User: The binder covers a patch of helices and loops on an HTH merR-type domain-containing protein from Pseudoalteromonas. It is a minibinder of 73 residues.

Target: MYIGKLSELTGLSAKAIRFYEEKGLIPTPERVGKYRVYSQVDVDLLLLIKEAKLLGVSIKQLQQVIKIAGRQVNWFEINTFLVELKAAFIKQITELQQKIQRIEHCIVSLDECPQLTPWQPQVE

Starting binder: QDAIDEQIDLVEDGFIMFSAEYLDDDPDDDGDDPPGPFDSLSAAARAYIKDELRRLVDDEVAYLREVKAARAQ

Predicted complex (target, then binder):
Amino acid sequence: MYIGKLSELTGLSAKAIRFYEEKGLIPTPERVGKYRVYSQVDVDLLLLIKEAKLLGVSIKQLQQVIKIAGRQVNWFEINTFLVELKAAFIKQITELQQKIQRIEHCIVSLDECPQLTPWQPQVE
Amino acid sequence: QDAIDEQIDLVEDGFIMFSAEYLDDDPDDDGDDPPGPFDSLSAAARAYIKDELRRLVDDEVAYLREVKAARAQ
Repeated sequence: MYIGKLSELTGLSAKAIRFYEEKGLIPTPERVGKYRVYSQVDVDLLLLIKEAKLLGVSIKQLQQVIKIAGRQVNWFEINTFLVELKAAFIKQITELQQKIQRIEHCIVSLDECPQLTPWQPQVE
Repeated sequence: QDAIDEQIDLVEDGFIMFSAEYLDDDPDDDGDDPPGPFDSLSAAARAYIKDELRRLVDDEVAYLREVKAARAQ
């Protein structure tokens, strides 16, 4: 497929796709005459890159994880990275749950205090 | 470990990606791309915009590095 169809299938502009090629995040495309030709592997990899960017993964991190030899992509290393990213998010969820429990304890303690004065904002 | 370093990388990514999309010349353009919002500007005008954005990003990165240094105390 040519860059126009690749752009349609991925929702990425042609300039964004060429930028990712320049950064080594997709395989160097084959050419038919002067035109770049892409395959389903390019669609899958660009959709992965798009999702990873939405998750806050930097181009530098993607360059370290995405390994391409010729036209072959090392999906095992990408999967390992995604597993590690999931574990990092689970750790953040656990930490937030602990903070919520600490807040709930504070709320209960305040509700048991009969001397609380309602806060009143100053009019400016 | 270095959440601030990751934020710096994302800020730099934003500048580099925006420049590539909208400001830089693309010699590999086949002419199939729709006109970008800045394509009507001269090369000098696009370079000026890029320089202004570079300064704003440098200021943000410098601020983030100061925050990182303060947390190391």

What is that surface like?

Advisor: The target presents hydrophobic Phe19 and Ile59 among basic residues, including Lys15, Arg18, Arg36 and Lys53. The binder meets them with its first helix and an acidic loop. All structures and outcomes here are computed, so experiments might disagree.

User: Each step edits the parent sequence, the best binder so far. Asp9 grazes target Ser58 and Lys60, and Asp33 salt-bridges target Arg18. Is the D9W+D33E variant a stronger or weaker binder?

Advisor: Weaker, by prediction. It has no reliable pose, and neither edit can be singled out.

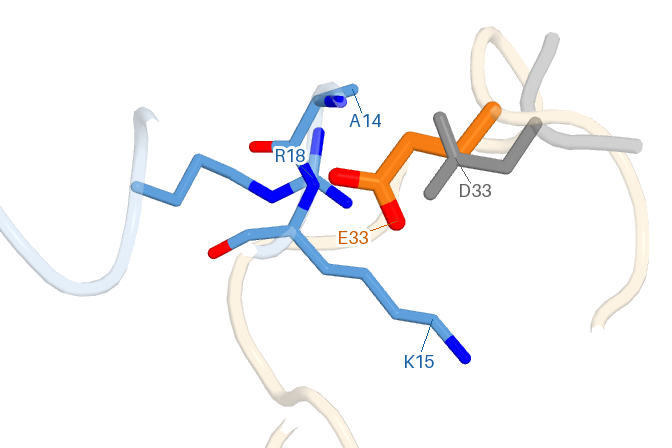
D33E is overlaid on the parent's pose, with the old side chain gray, the new one orange, and target Ala14, Lys15 and Arg18 blue. Throughout, dashed lines are the polar contacts of just the one model drawn; the description keeps to bonds found in a majority of the models.

User: Glu21 hydrogen-bonds to target Ser13 and Lys15, and Asp30 rests against target Tyr35. Any binding penalty from E21Q+D30W?

Advisor: Yes, a predicted penalty. The binder's placement becomes uncertain, leaving the cause open.

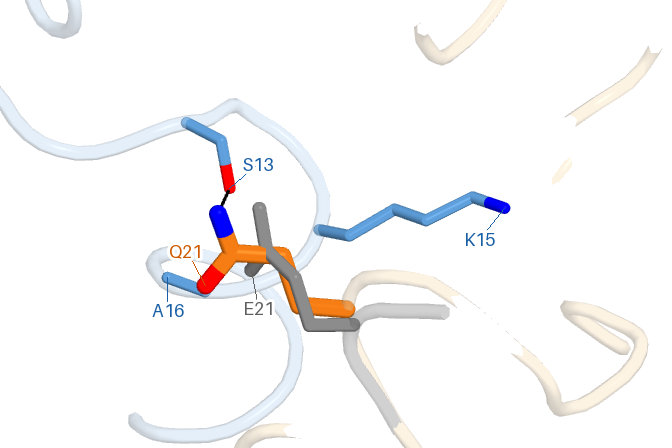
E21Q is shown with target Ser13, Lys15 and Ala16.

User: Asp9 skims target Ser58 and Lys60, as Asp29 does target Arg18. Would the D9W+D29Y variant lose grip?

Advisor: Yes, its modelled grip loosens, with no dependable pose. Both variants containing Trp9 fare worse, hinting that bulk there is unwelcome, though neither isolates it.

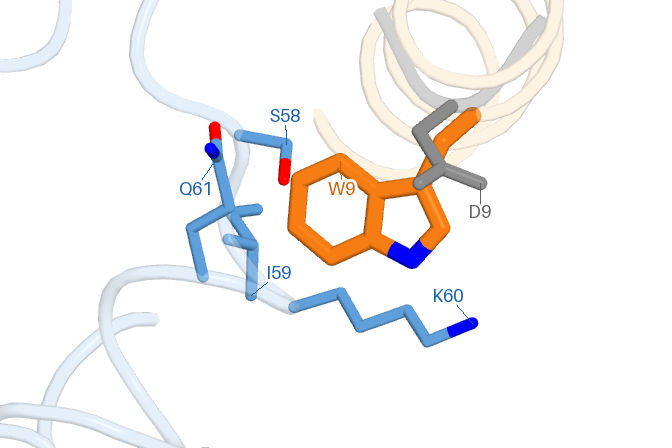
D9W is overlaid on the parent's pose near target Ser58 and Lys60.

User: Is D29E, at that same light contact with target Arg18, a gain-of-affinity substitution?

Advisor: Yes, predicted affinity improves, and D29E joins the parent sequence. Glu29 still only brushes Arg18, but binder Asp28 gains a backbone hydrogen bond with target Arg36, and binder Glu21 settles against target Ser13. The benefit may therefore be indirect.

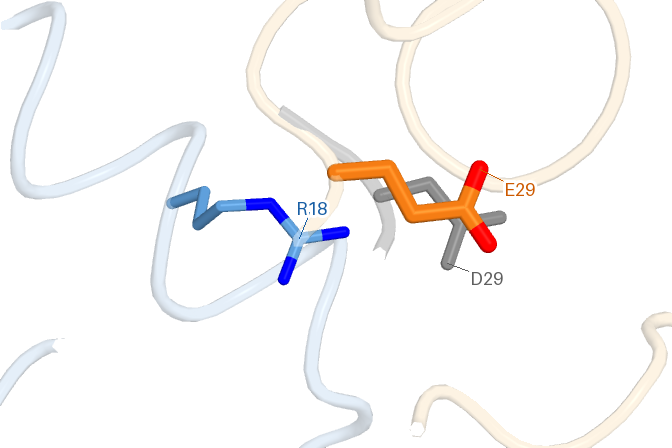
D29E is shown with target Arg18.

User: Will E29P, replacing that glutamate near target Arg18, let the binder engage more strongly?

Advisor: No, far less strongly in the prediction, which finds no convincing pose. Proline restricts the backbone and may distort the acidic loop.

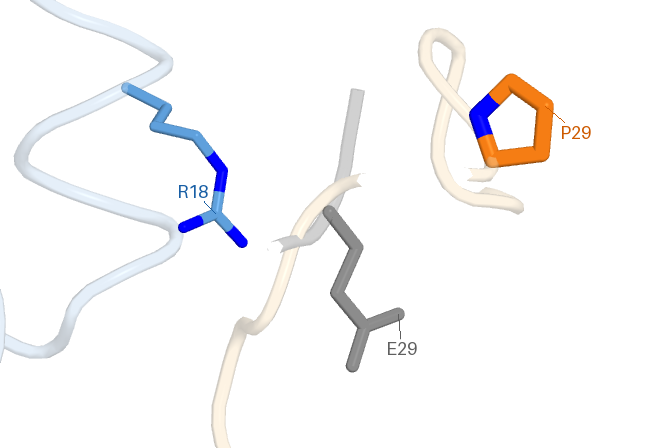
E29P is overlaid on the parent's pose beside target Arg18.

User: Asp9 borders target Ser58 and Lys60, and Ile16 leans on target Phe19. Is D9G+I16Y stronger or weaker than the parent sequence?

Advisor: Far weaker, as computed, and without a settled pose. Glycine could destabilize the helix, or tyrosine could crowd Phe19; this step cannot separate the two.

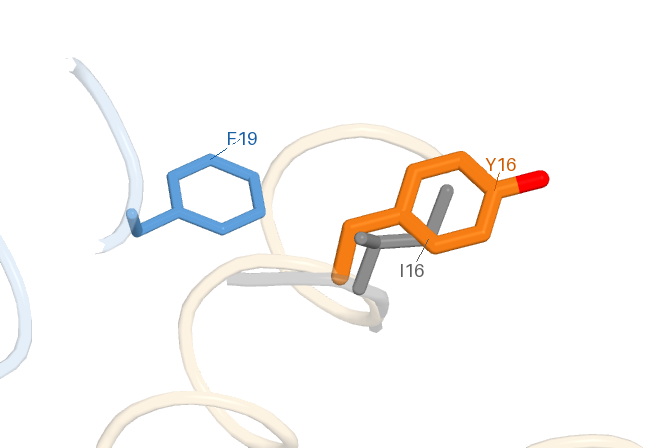
I16Y is shown with target Phe19.

User: Ala20 touches target Phe19, while Glu29 grazes target Arg18. Any binding penalty from A20I+E29Y?

Advisor: None predicted, and no bonus either, so the parent sequence stays. Ile20 reaches target Lys15 as well as Phe19, while Tyr29 makes no lasting contact. Binder Met17 loses target Lys53, and the contacts that came with D29E vanish, so gains and losses may cancel.

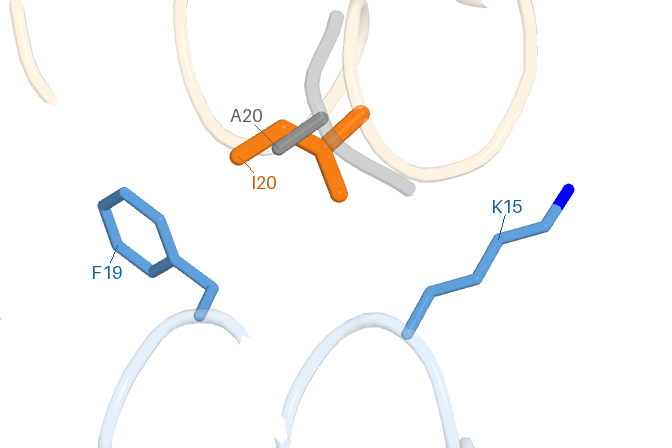
A20I is shown with target Lys15 and Phe19.

User: Asp33 sits against target Ala14 and pairs with target Arg18. Would the D33V variant lose grip?

Advisor: Yes, its predicted grip loosens greatly, and no clear pose emerges. Valine offers neither charge nor side-chain hydrogen bonds, probably a poor match for this polar spot.

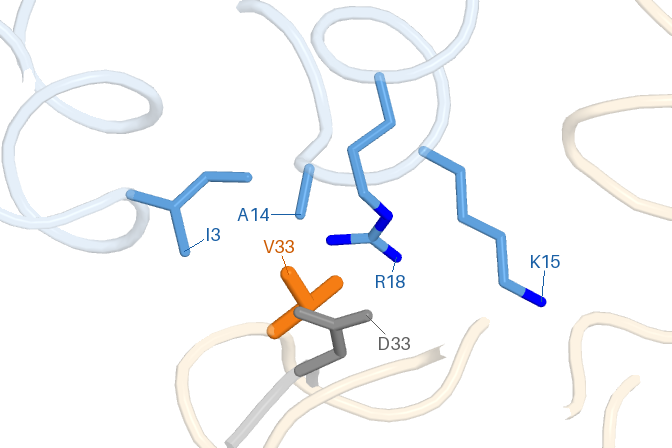
D33V is overlaid on the parent's pose near target Ala14, Lys15 and Arg18.

User: Glu21 touches and hydrogen-bonds to target Ser13. Is E21D a gain-of-affinity substitution?

Advisor: No, it sharply reduces predicted affinity and leaves the pose uncertain. Aspartate keeps the charge but is one carbon shorter, suggesting that reach matters here.

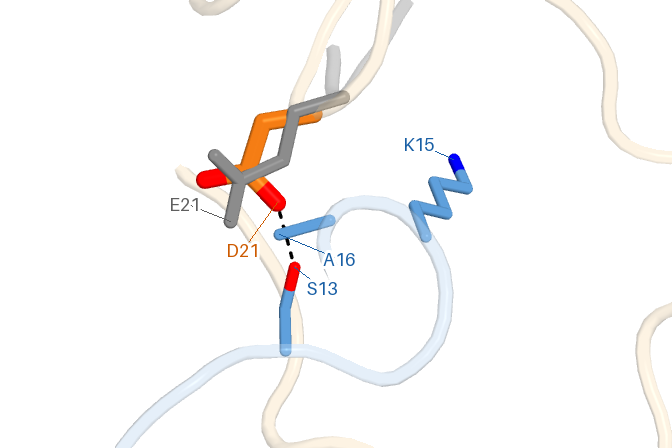
E21D is shown with target Ser13, Lys15 and Ala16.

User: Ala20 meets target Phe19, and Asp26 salt-bridges target Arg18. Will A20K+D26S let the binder engage more strongly?

Advisor: No, it is expected to engage far less strongly, and no trustworthy pose appears. Adding a positive charge and removing a negative one could both hurt against this basic surface.

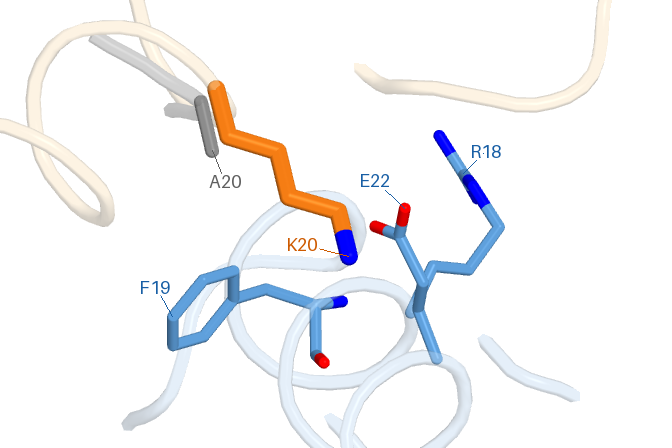
A20K is overlaid on the parent's pose near target Arg18, Phe19 and Glu22.

User: Glu6 brushes target Gln61, and Tyr48, in the binder's second helix, has no regular target contact. Is E6N+Y48A stronger or weaker?

Advisor: Stronger, by prediction, and both edits carry forward. Asn6 only skims target Gly56 and Gln61, and Ala48 stays off the interface, so the contacts do not explain the gain.

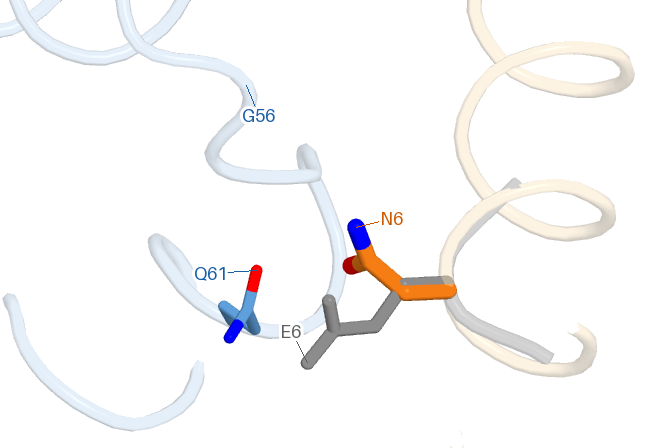
E6N is shown with target Gly56 and Gln61.

User: Glu29 still grazes target Arg18. Any binding penalty from E29S?

Advisor: None is computed, nor any bonus, so Glu29 stays. Serine makes the same faint contact, suggesting that a charge is not required here.

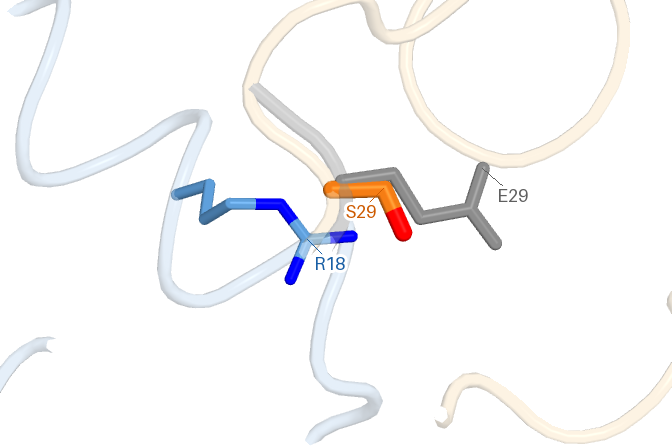
E29S is shown with target Arg18.

User: Met17 nestles against target Phe19, Lys53 and Ile59. Would the M17R variant lose grip?

Advisor: Yes, its modelled grip loosens severely, with no reliable pose. Arginine probably brings a positive charge into a hydrophobic patch, next to the already positive Lys53.

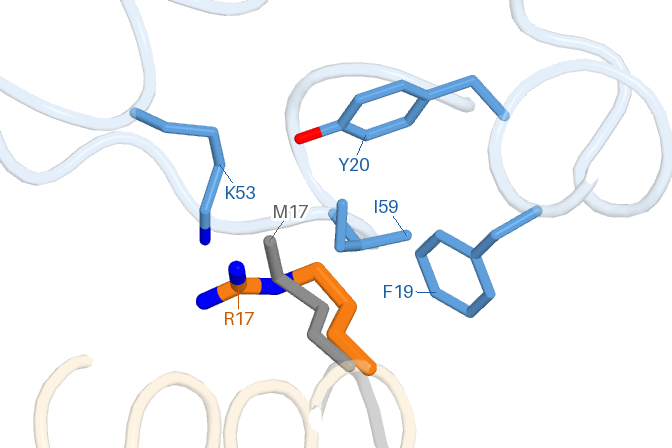
M17R is overlaid on the parent's pose among target Phe19, Tyr20, Lys53 and Ile59.

User: Ile16 contacts target Phe19, and Asp26 pairs with target Arg18. Does I16Y+D26E gain affinity?

Advisor: No, predicted affinity is about unchanged, and neither edit is kept. Tyr16 still meets Phe19, so tyrosine can fit. Glu26 gives up the salt bridge and approaches the like-charged target Glu22, while binder Asp28 loses its bridge to target Arg36. New bridges may compensate: binder Glu29 to target Arg31 and Arg36, and binder Asp30 to target Arg18.

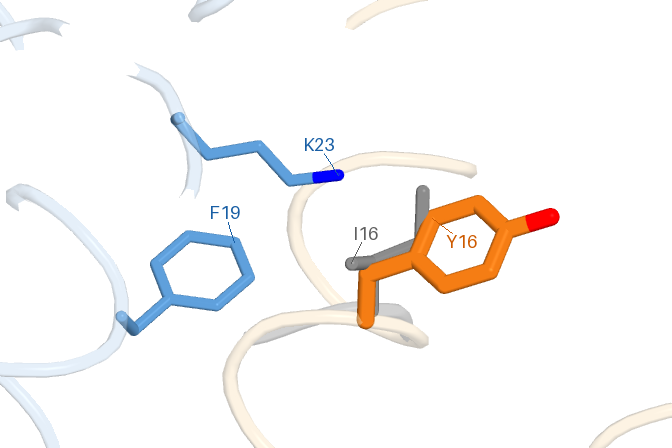
I16Y is shown with target Phe19 and Lys23.

User: Ala3 has no consistent target contact, and Ile16 lies against target Phe19. Will A3P+I16A let the binder engage more strongly?

Advisor: Yes, more strongly as modelled, and both edits enter the parent sequence. Pro3 stays off the interface, while Ala16 still touches Phe19. A smaller side chain may seat the ring more comfortably, or proline may suit the start of the helix.

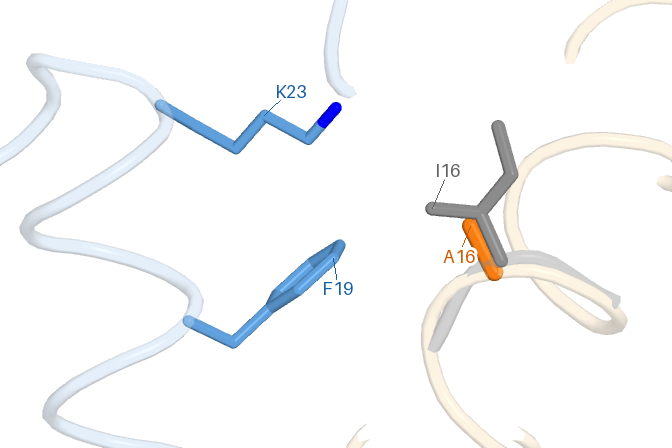
I16A is shown with target Phe19 and Lys23.

User: Asp28 has a salt bridge and a backbone hydrogen bond with target Arg36, but lies near target Glu22. Is D28Q stronger or weaker?

Advisor: Neither, it is predicted to be about on par, so Asp28 stays. Gln28 hydrogen-bonds to Arg36, and relief from Glu22's repulsion may offset the lost bridge.

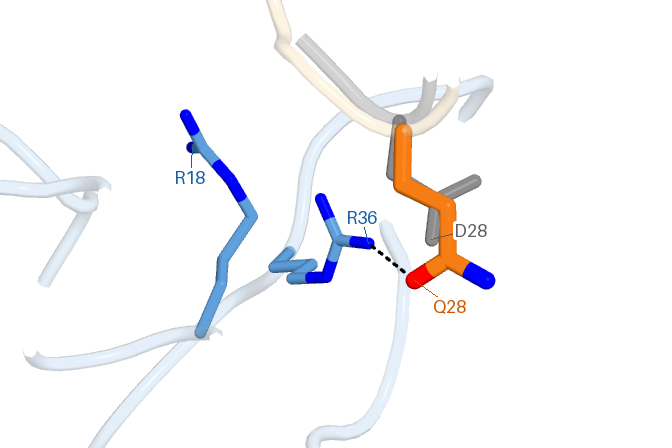
D28Q is shown with target Arg18 and Arg36.

User: Asn6 skims target Gly56, Ser58 and Gln61, and Asp32 rests on target Tyr35. Any binding penalty from N6F+D32W?

Advisor: No predicted penalty and no bonus, so neither is retained. Phe6 lies against target Gln61, and Trp32 against target Ile3 and Gly4, while binder Asp13 loses touch with target Ser58. Extra aromatic packing at these edges seems to add little.

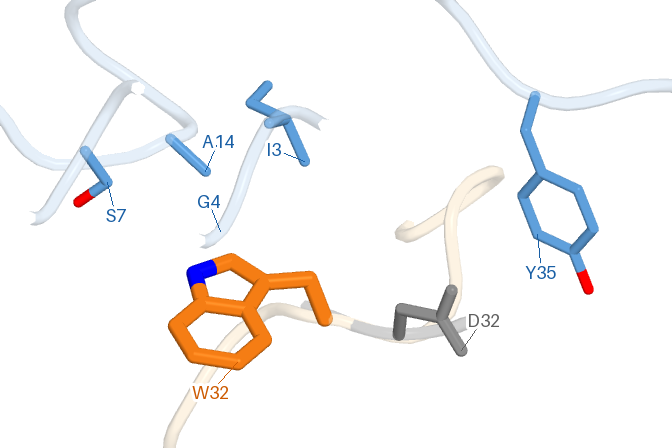
D32W is shown with target Ile3, Gly4 and Tyr35.

User: Gly14, in the binder's first helix, makes no sustained target contact. Would the G14L variant lose grip?

Advisor: No, its computed grip stays about the same, and the parent sequence keeps glycine. Leucine finds no lasting contact either, probably because it points away from the target.

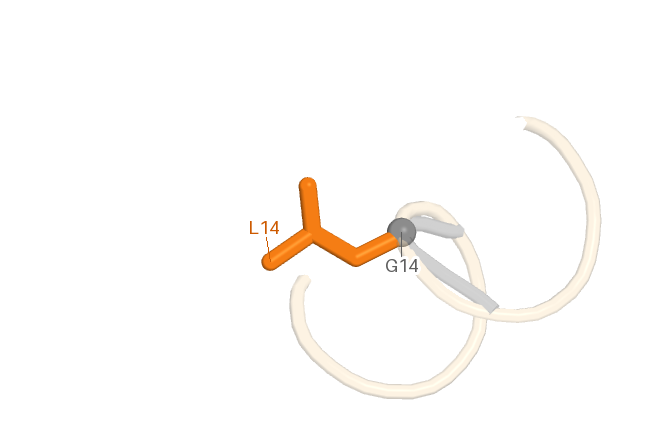
G14L is shown with no target residue close enough to draw.

User: Glu21 hydrogen-bonds to target Ser13, and Asp32 touches target Tyr35. Does E21Q+D32A gain affinity?

Advisor: Yes, predicted affinity improves, and both edits are kept. Gln21 preserves the Ser13 bond and leans on target Lys15, while Ala32 lets go of Tyr35. Binder Asp33 trades its bridge with target Arg18 for hydrogen bonds to the backbone of target Ala14 and Lys15, a shift that may underlie the gain. E21Q fares worse alongside D30W in an earlier parent, so its own contribution is unresolved.

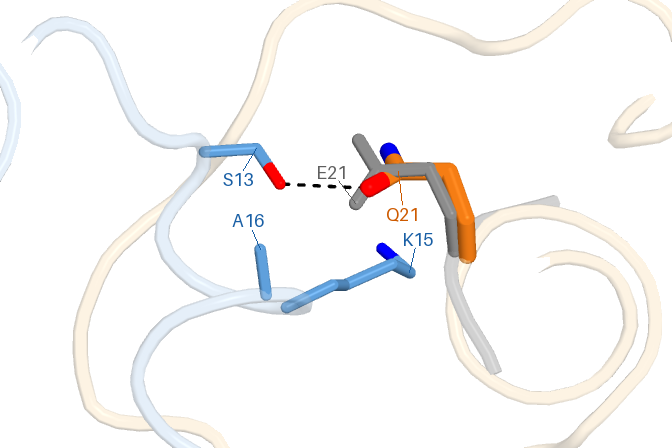
E21Q is shown with target Ser13, Lys15 and Ala16.

User: Which design comes out best overall?

Advisor: The one carrying A3P+E6N+I16A+E21Q+D29E+D32A+Y48A. It is predicted to bind far better than the start, with a confidently modelled interface.

Final binder: QDPIDNQIDLVEDGFAMFSAQYLDDDPDEDGADPPGPFDSLSAAARAAIKDELRRLVDDEVAYLREVKAARAQ

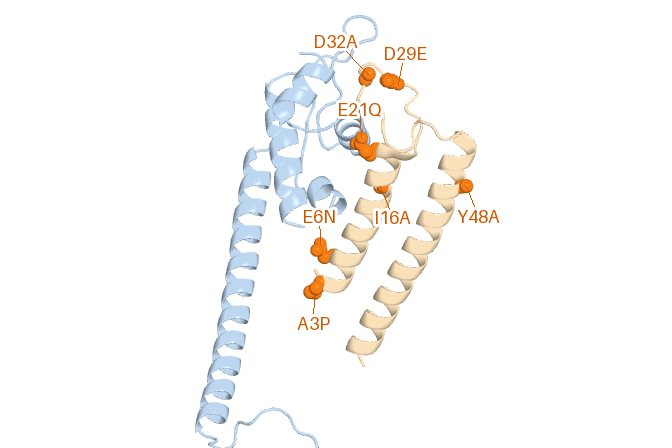
The final complex shows the target in pale blue and the binder in pale orange, with side chains that differ from the start as orange spheres.

User: What does this target want from a binder?

Advisor: The predictions favor a helix that presents nonpolar Ala16, Met17 and Ala20 to target Phe19. Binder Leu10 covers target Gly56 and Ser58, and binder Asp13 bonds to target Lys53 and the backbone of target Ile59, though no edit tests those two. Binder position 21 appears to need a polar side chain long enough to reach target Ser13.

They also favor an acidic binder loop, with Asp26 pairing with target Arg18, Asp28 and Asp30 with target Arg36, and Asp33 accepting hydrogen bonds from the target backbone at Ala14 and Lys15.

They argue against arginine at binder position 17, a shortened acid at 21, proline at 29 and valine at 33. Tryptophan or glycine at 9, lysine at 20, serine at 26 and tryptophan at 30 are also suspect, though only on the evidence of paired edits.